# Nanobody mutations against a Thorarchaeota HEAT repeat protein

The nanobody covered a mostly helical surface of a HEAT repeat domain-containing protein from a Thorarchaeota archaeon, where hydrophobic side chains lay among acidic ones beside a leucine-rich loop. All structures and binding effects here were predicted by computation, not measured.

Target sequence: MVDELLREIKSEDQQVVLNAIDRLGILPDSDATSALTACLKDPRYMVRLFAAVQLGERKDPSAIPSLIESLHDSSLFVRQTAAGALENIGGPKALAAVKKAEAEGLLLDELPDGIILGPV

Starting nanobody: QVQLVESGGGLVRTGGSLRLSCAASGSSLRFALAKWYRQAPGLQREWIATILPFGRVMYASSVEGRFTGSRENEETVYLYLNNLEPEDTAVYYCEVLSRDDGQFYWGQGTQVTVSS

Structure prediction before any mutation:
Amino acid sequence: MVDELLREIKSEDQQVVLNAIDRLGILPDSDATSALTACLKDPRYMVRLFAAVQLGERKDPSAIPSLIESLHDSSLFVRQTAAGALENIGGPKALAAVKKAEAEGLLLDELPDGIILGPV
Amino acid sequence: QVQLVESGGGLVRTGGSLRLSCAASGSSLRFALAKWYRQAPGLQREWIATILPFGRVMYASSVEGRFTGSRENEETVYLYLNNLEPEDTAVYYCEVLSRDDGQFYWGQGTQVTVSS
Repeated sequence: MVDELLREIKSEDQQVVLNAIDRLGILPDSDATSALTACLKDPRYMVRLFAAVQLGERKDPSAIPSLIESLHDSSLFVRQTAAGALENIGGPKALAAVKKAEAEGLLLDELPDGIILGPV
Repeated sequence: QVQLVESGGGLVRTGGSLRLSCAASGSSLRFALAKWYRQAPGLQREWIATILPFGRVMYASSVEGRFTGSRENEETVYLYLNNLEPEDTAVYYCEVLSRDDGQFYWGQGTQVTVSS
């Protein structure tokens, strides 16, 4: 079960990866959390976004270090989702990292000139 | 076939309030994120809010402090419109990113009309 999903998250087909992430989110296995944290490094922002959602919903504190790294993601949507995931998991390290990211301007809701409406 | 539906628009006096809703019709659709836009006749579509997972919300400066976005659950989001002014008159649209298939869906909009 987890082994099949571990192969699927390596797929070049984004939909296959997103389906595997959804399945990993509900598995009780500790390998599922590790697989999801690996997805936070995928070059596709949609994969990183969905992985952050599942990690936040799992509430497994072992994901906190990887989610803190995602507060510096190139995608504002991923940064904001990582912040929400950290807040949902909770704990002093997670909450402090979110406050630091806010103070550094990483979670600004400002759109750039020329308005980018959609993913990224 | 999935269709996104906005509701809750209507006619309201200046200073009034409305709650807009956005949800799928025909089948269930889970939202990863949702965006609210509006478009007045003859104007370009204006982004107003993005509702992110875990309750974080981004707002355009034009609506800051007057509008509140929220999510009820994975399948429904709201936009609370407070202290409405005639300039807020527009069709309000919801755009969502689906958790189920990674695709964007749009609705046909709900009319908000603010009278003096």

Numbering runs sequentially along each chain, without an antibody scheme. Each design mutated the best binder so far, called the reference, and was compared with it.

## Design 1: Phe104Val

Phe104Val decreased predicted affinity. The binder's CDR3 phenylalanine had rested against target Pro119, whereas the shorter valine found no lasting partner. The nanobody moved, and its Trp47 left target Leu111 and Leu117. The starting sequence remained the reference.

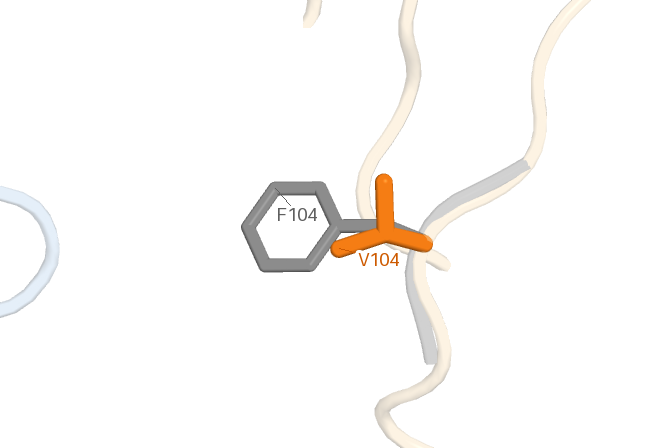
Phe104Val, with the old binder laid onto the new pose, the old side chain gray and the new orange; no target residue (otherwise blue) is near enough to draw. Dashes in these pictures mark polar contacts in a single prediction; the discussion ignores those that don't recur across predictions.

## Design 2: Arg30Lys

Predicted affinity fell sharply with Arg30Lys. The binder's CDR1 arginine had formed a salt bridge with target Asp22. Lysine kept the charge but could not be placed reliably, so the cause stayed uncertain.

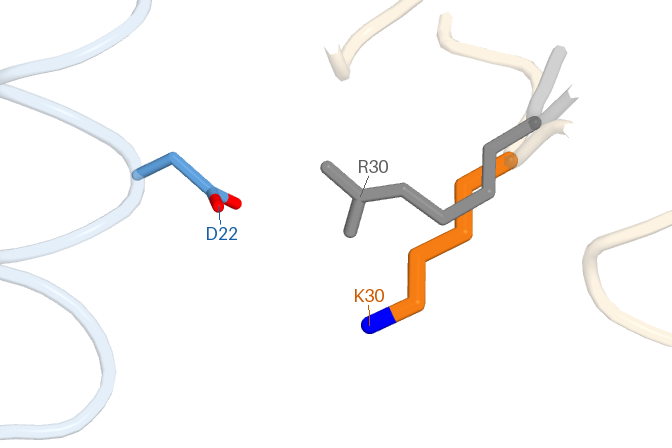
Arg30Lys with target Asp22.

## Design 3: Arg56Lys

Arg56Lys lowered predicted affinity. In CDR2, lysine retained the salt bridges to target Glu87 and Glu102 but lost arginine's hydrogen bond to Gln80 and its packing against Ala83 and Gly84. Charge alone apparently could not replace the broad guanidinium group.

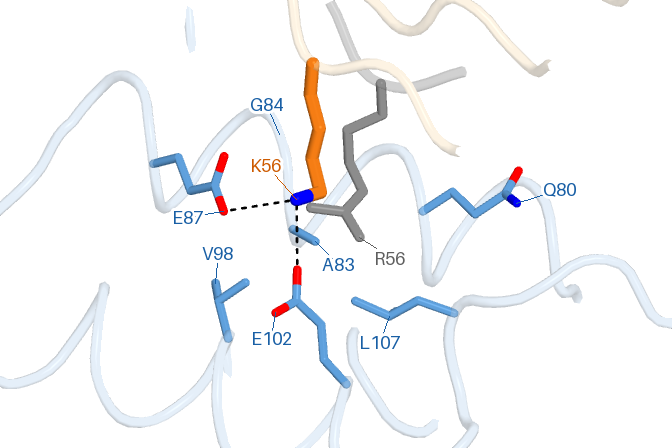
Arg56Lys with target Gln80, Ala83, Gly84, Glu87 and Glu102.

## Design 4: Leu52Asp/Asp100Gln/Gly102Phe

Predicted affinity increased with Leu52Asp/Asp100Gln/Gly102Phe, which became the reference. In CDR3, Phe102 lay against target Gln15, Leu18 and Phe50, which glycine had only grazed, while Gln100 made no persistent contact. In CDR2, Asp52 merely brushed target Gln80, where leucine had packed. The binder shifted, losing its Arg30 bridge to target Asp22. The added ring plausibly helped, but this design could not separate the mutations.

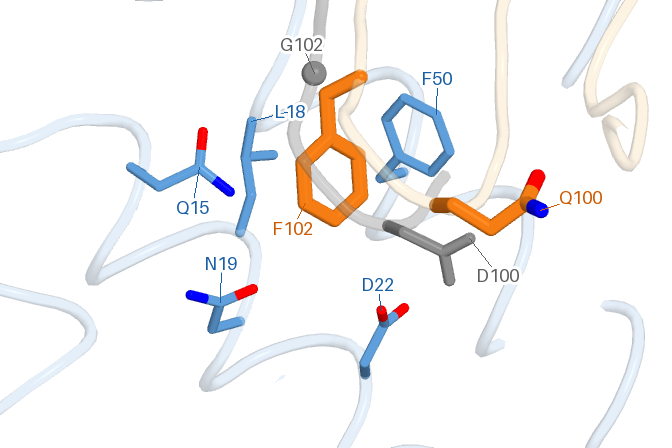
Gly102Phe and Asp100Gln with target Gln15, Leu18, Asn19 and Phe50.

## Design 5: Ala32Leu/Asp52Leu/Met58Phe

Ala32Leu/Asp52Leu/Met58Phe brought a decrease in predicted affinity. Binder Leu32, in CDR1, added target Val53; Leu52 regained target Gln80; and Phe58, in CDR2, reached target Leu107. However, binder Leu97 left target Phe50 and binder Phe102 left target Gln15, suggesting that the extra bulk disturbed CDR3.

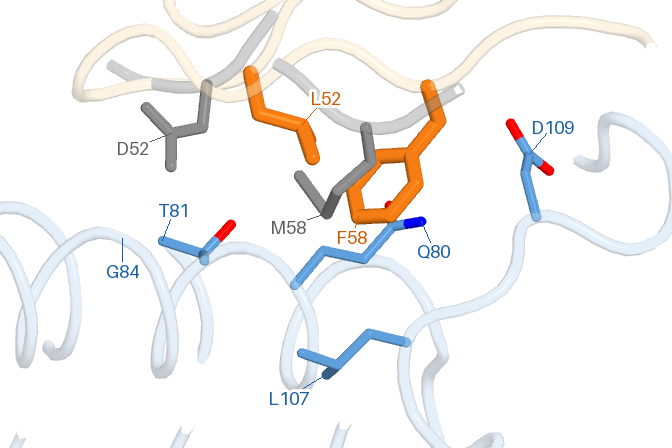
Met58Phe and Asp52Leu with target Gln80, Thr81 and Leu107.

## Design 6: Phe102Leu

With Phe102Leu, predicted affinity dropped steeply. Leucine kept target Leu18 and reached Met46, but lost Gln15 and Phe50. Binder Ala32 also left target Phe50. A branched aliphatic group seemed a poor substitute for the flat ring.

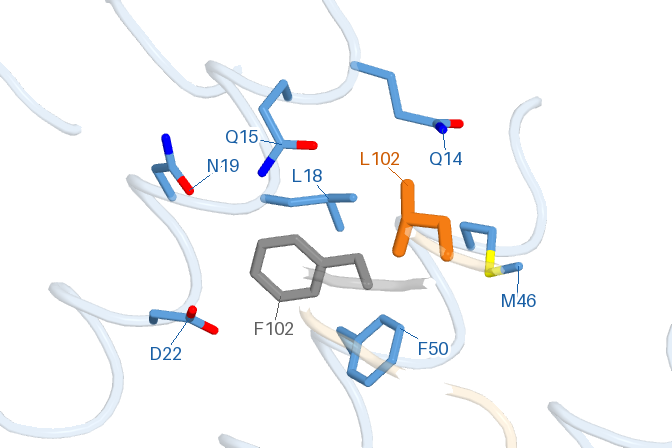
Phe102Leu with target Gln15, Leu18, Met46 and Phe50.

## Design 7: Phe102Gly

Reverting the position through Phe102Gly greatly decreased predicted affinity. A backbone hydrogen bond to target Tyr45 replaced the ring's packing, and the repositioned binder's Ala32 and Leu97 both left target Phe50. This isolated the phenylalanine as important to the reference.

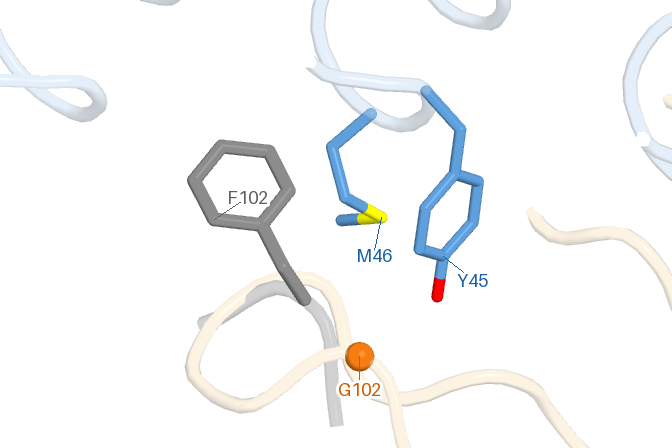
Phe102Gly with target Tyr45 and Met46, the old binder laid onto the new pose.

## Design 8: Ala32Ile/Asp52Leu/Phe102Glu

A large decrease in predicted affinity followed Ala32Ile/Asp52Leu/Phe102Glu. The binder moved, its Ile32 and Glu102 lost the contacts with target Phe50, and its Leu52 only skimmed target Thr81. Glutamate probably suited the hydrophobic patch poorly, though its share of the loss was unresolved.

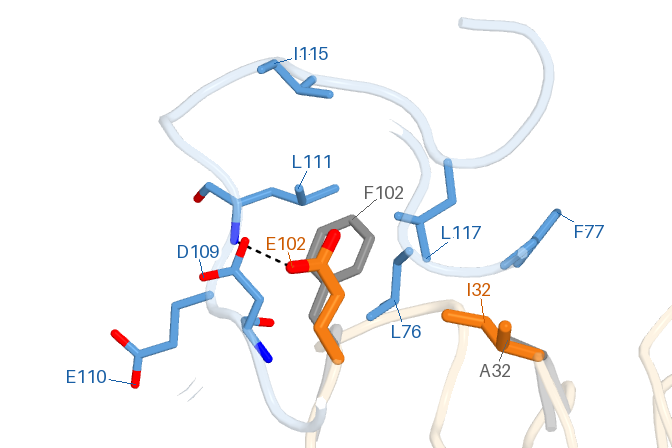
Phe102Glu and Ala32Ile with target Leu76, Phe77, Asp109 and Leu117, the old binder laid onto the new pose.

## Design 9: Phe54Ile

Phe54Ile reduced predicted affinity markedly. The binder's CDR2 ring had nestled among target Val53, Gly56, Glu57, Gly84, Ala85 and Asn88; isoleucine yielded no trustworthy placement. Glycine and alanine leave room on a helix surface, which a flat ring probably filled better.

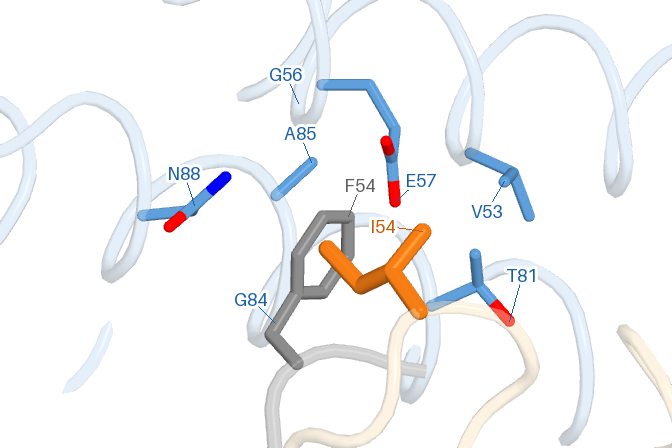
Phe54Ile with target Val53, Gly56, Glu57, Gly84, Ala85 and Asn88.

## Design 10: Asp52Glu

Predicted affinity decreased strongly with Asp52Glu. The longer acid packed against target Gln80, which aspartate had only brushed, while binder Ala32 lost target Phe50. These contacts did not explain so large a decline.

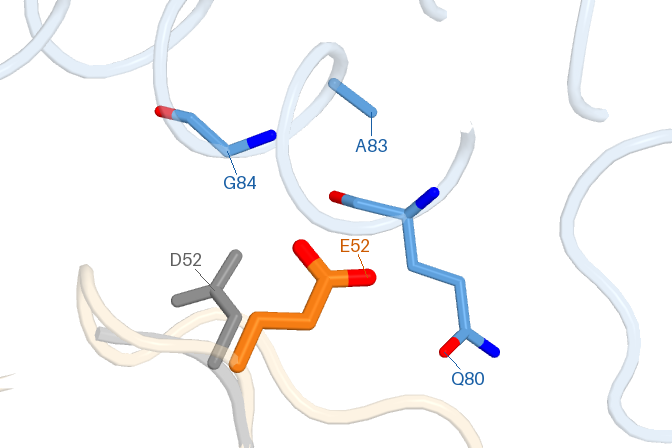
Asp52Glu with target Gln80, Ala83 and Gly84.

## Design 11: Phe54Val/Arg56Tyr/Phe102Tyr

Phe54Val/Arg56Tyr/Phe102Tyr caused a steep fall in predicted affinity and left the binding mode uncertain. It removed the binder's ring beside target Gly84 and its charge facing target Glu87 and Glu102, while adding a hydroxyl to the CDR3 ring. No single mutation could be blamed.

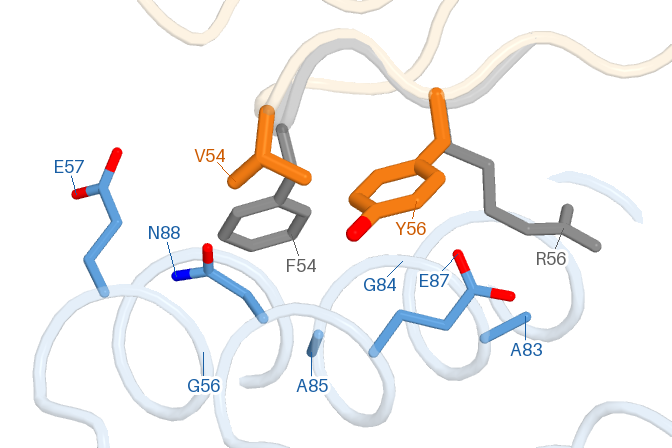
Arg56Tyr and Phe54Val with target Gly56, Gly84 and Glu87, the variant laid onto the earlier pose.

## Design 12: Thr50Ile/Tyr59Ile/Ser98Thr

Predicted affinity was much lower with Thr50Ile/Tyr59Ile/Ser98Thr. In CDR2, Thr50 had leaned on target Gln80 and Tyr59 had grazed target Leu108; in CDR3, Ser98 had grazed target Phe50. No dependable complex emerged, and those modest contacts offered little explanation.

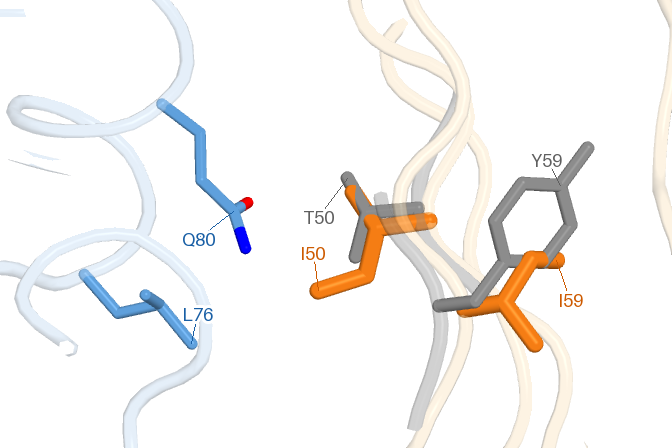
Thr50Ile and Tyr59Ile with target Leu76 and Gln80.

## Design 13: Arg56Ser

Arg56Ser sharply decreased predicted affinity. The model could not settle on a convincing arrangement, and a short, neutral serine presumably could not replace the bridges to target Glu87 and Glu102 or the packing against Ala83.

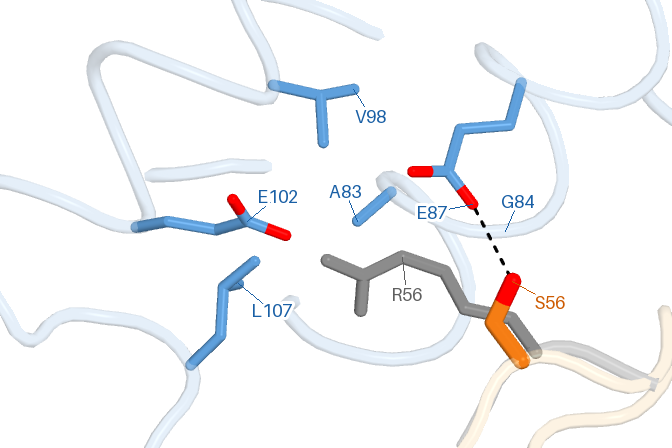
Arg56Ser with target Ala83, Glu87 and Glu102.

## Design 14: Phe102Met

Phe102Met produced a large drop in predicted affinity. Like leucine, methionine touched target Leu18 and Met46 but missed Phe50, which binder Ala32 and Leu97 also left. Hydrophobicity without the ring again appeared insufficient.

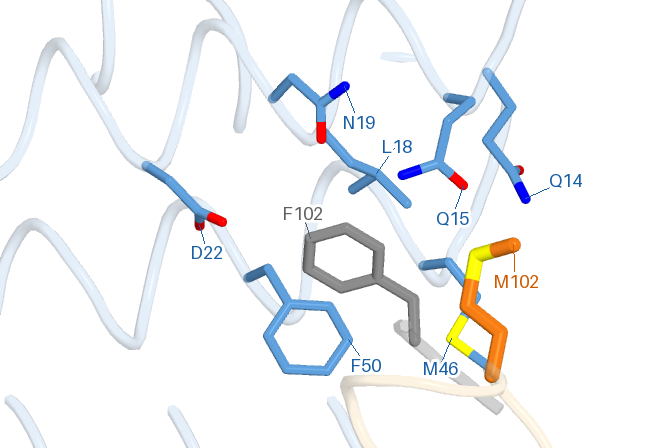
Phe102Met with target Leu18, Met46 and Phe50.

## Design 15: Asp52Tyr

Asp52Tyr increased predicted affinity and was carried forward. Where aspartate had made only glancing contact, tyrosine lay against target Phe77 and Gln80, and binder Arg56 recovered its hydrogen bond to target Gln80. These gains seemingly outweighed losses elsewhere, including binder Lys35's contact with target Phe77.

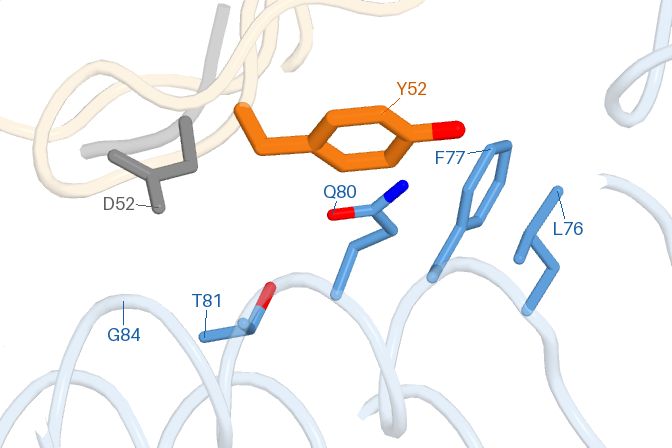
Asp52Tyr with target Phe77, Gln80 and Thr81.

## Design 16: Tyr52Ile

Predicted affinity declined greatly with Tyr52Ile. Isoleucine met target Gln80 and Thr81 but not Phe77, and binder Arg99 lost its salt bridge to target Glu57. Tyrosine's advantage therefore seemed to involve reaching the target's aromatic ring.

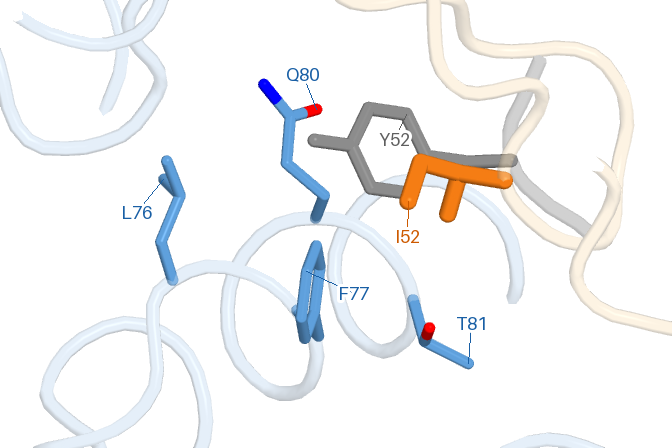
Tyr52Ile with target Phe77, Gln80 and Thr81.

## Design 17: Met58Leu

Met58Leu raised predicted affinity and became the reference. Methionine had packed against target Leu76, Leu108 and Asp109, which leucine touched only lightly. Binder Ala32 regained target Phe50, so the benefit may have been indirect; the local contacts did not account for it.

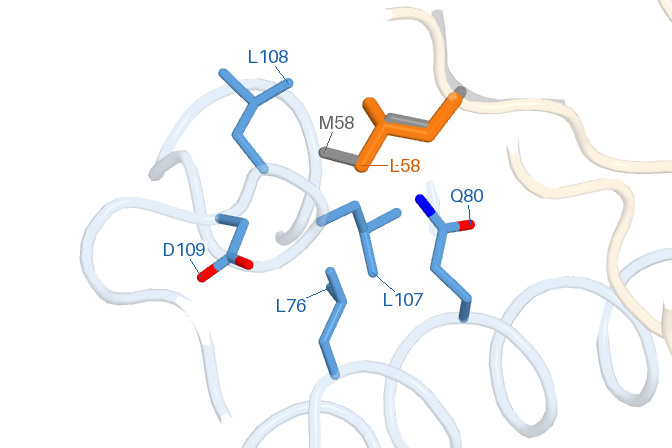
Met58Leu with target Leu76, Leu107, Leu108 and Asp109.

## Design 18: Ala32Lys/Thr50Asp/Arg56Lys

Ala32Lys/Thr50Asp/Arg56Lys decreased predicted affinity substantially. Binder Lys32 traded target Phe50 for Val53 and a salt bridge to Glu57. Binder Asp50 grazed target Phe77, where threonine had made no stable contact, and binder Lys56 again lacked the hydrogen bond to target Gln80. New charge pairing apparently failed to compensate.

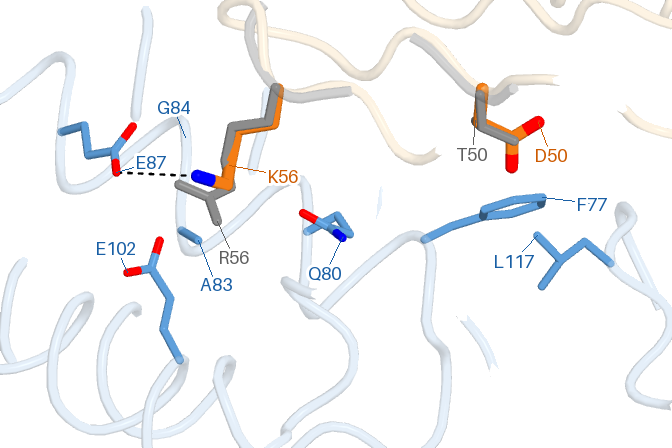
Arg56Lys and Thr50Asp with target Phe77, Gln80, Glu87 and Glu102.

## The resulting nanobody

Design 17 was best overall, carrying Leu52Tyr/Met58Leu/Asp100Gln/Gly102Phe. Its predicted affinity was far above the start's, and its interface was modelled with confidence.

Final sequence: QVQLVESGGGLVRTGGSLRLSCAASGSSLRFALAKWYRQAPGLQREWIATIYPFGRVLYASSVEGRFTGSRENEETVYLYLNNLEPEDTAVYYCEVLSRQDFQFYWGQGTQVTVSS

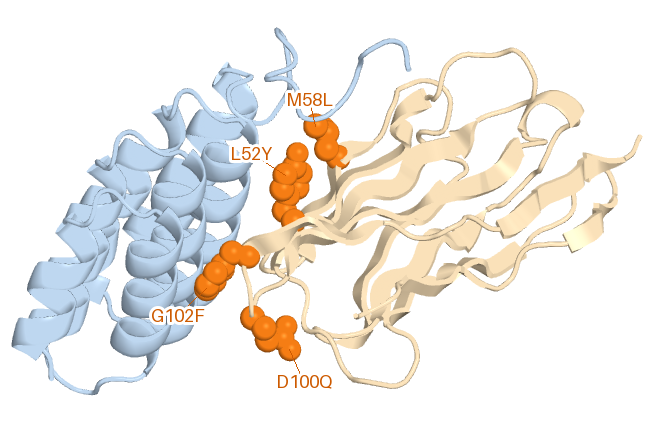
The final complex, with the target pale blue, the binder pale orange and side chains differing from the start as orange spheres.

## What the predictions favored

The predictions favored aromatic side chains at three binder positions: Phe54 in the hollow around target Gly56 and Gly84, Tyr52 against target Phe77 and Gln80, and Phe102 against target Leu18 and Phe50. They also favored binder Arg56, which combined salt bridges to target Glu87 and Glu102 with packing and a hydrogen bond to target Gln80.

Around these, binder position 58 did better with leucine than methionine. Binder Ala32 and Leu97 covered target Phe50, and binder Arg99 paired with target Glu57. Larger residues at binder position 32 fared poorly, though only in combinations, and the contribution of binder Gln100 was never isolated.

The predictions argued against exchanging the rings for aliphatic groups, placing glutamate at binder position 52, or treating lysine as equivalent to arginine at binder positions 30 and 56. Shape appeared to matter as much as charge or hydrophobicity.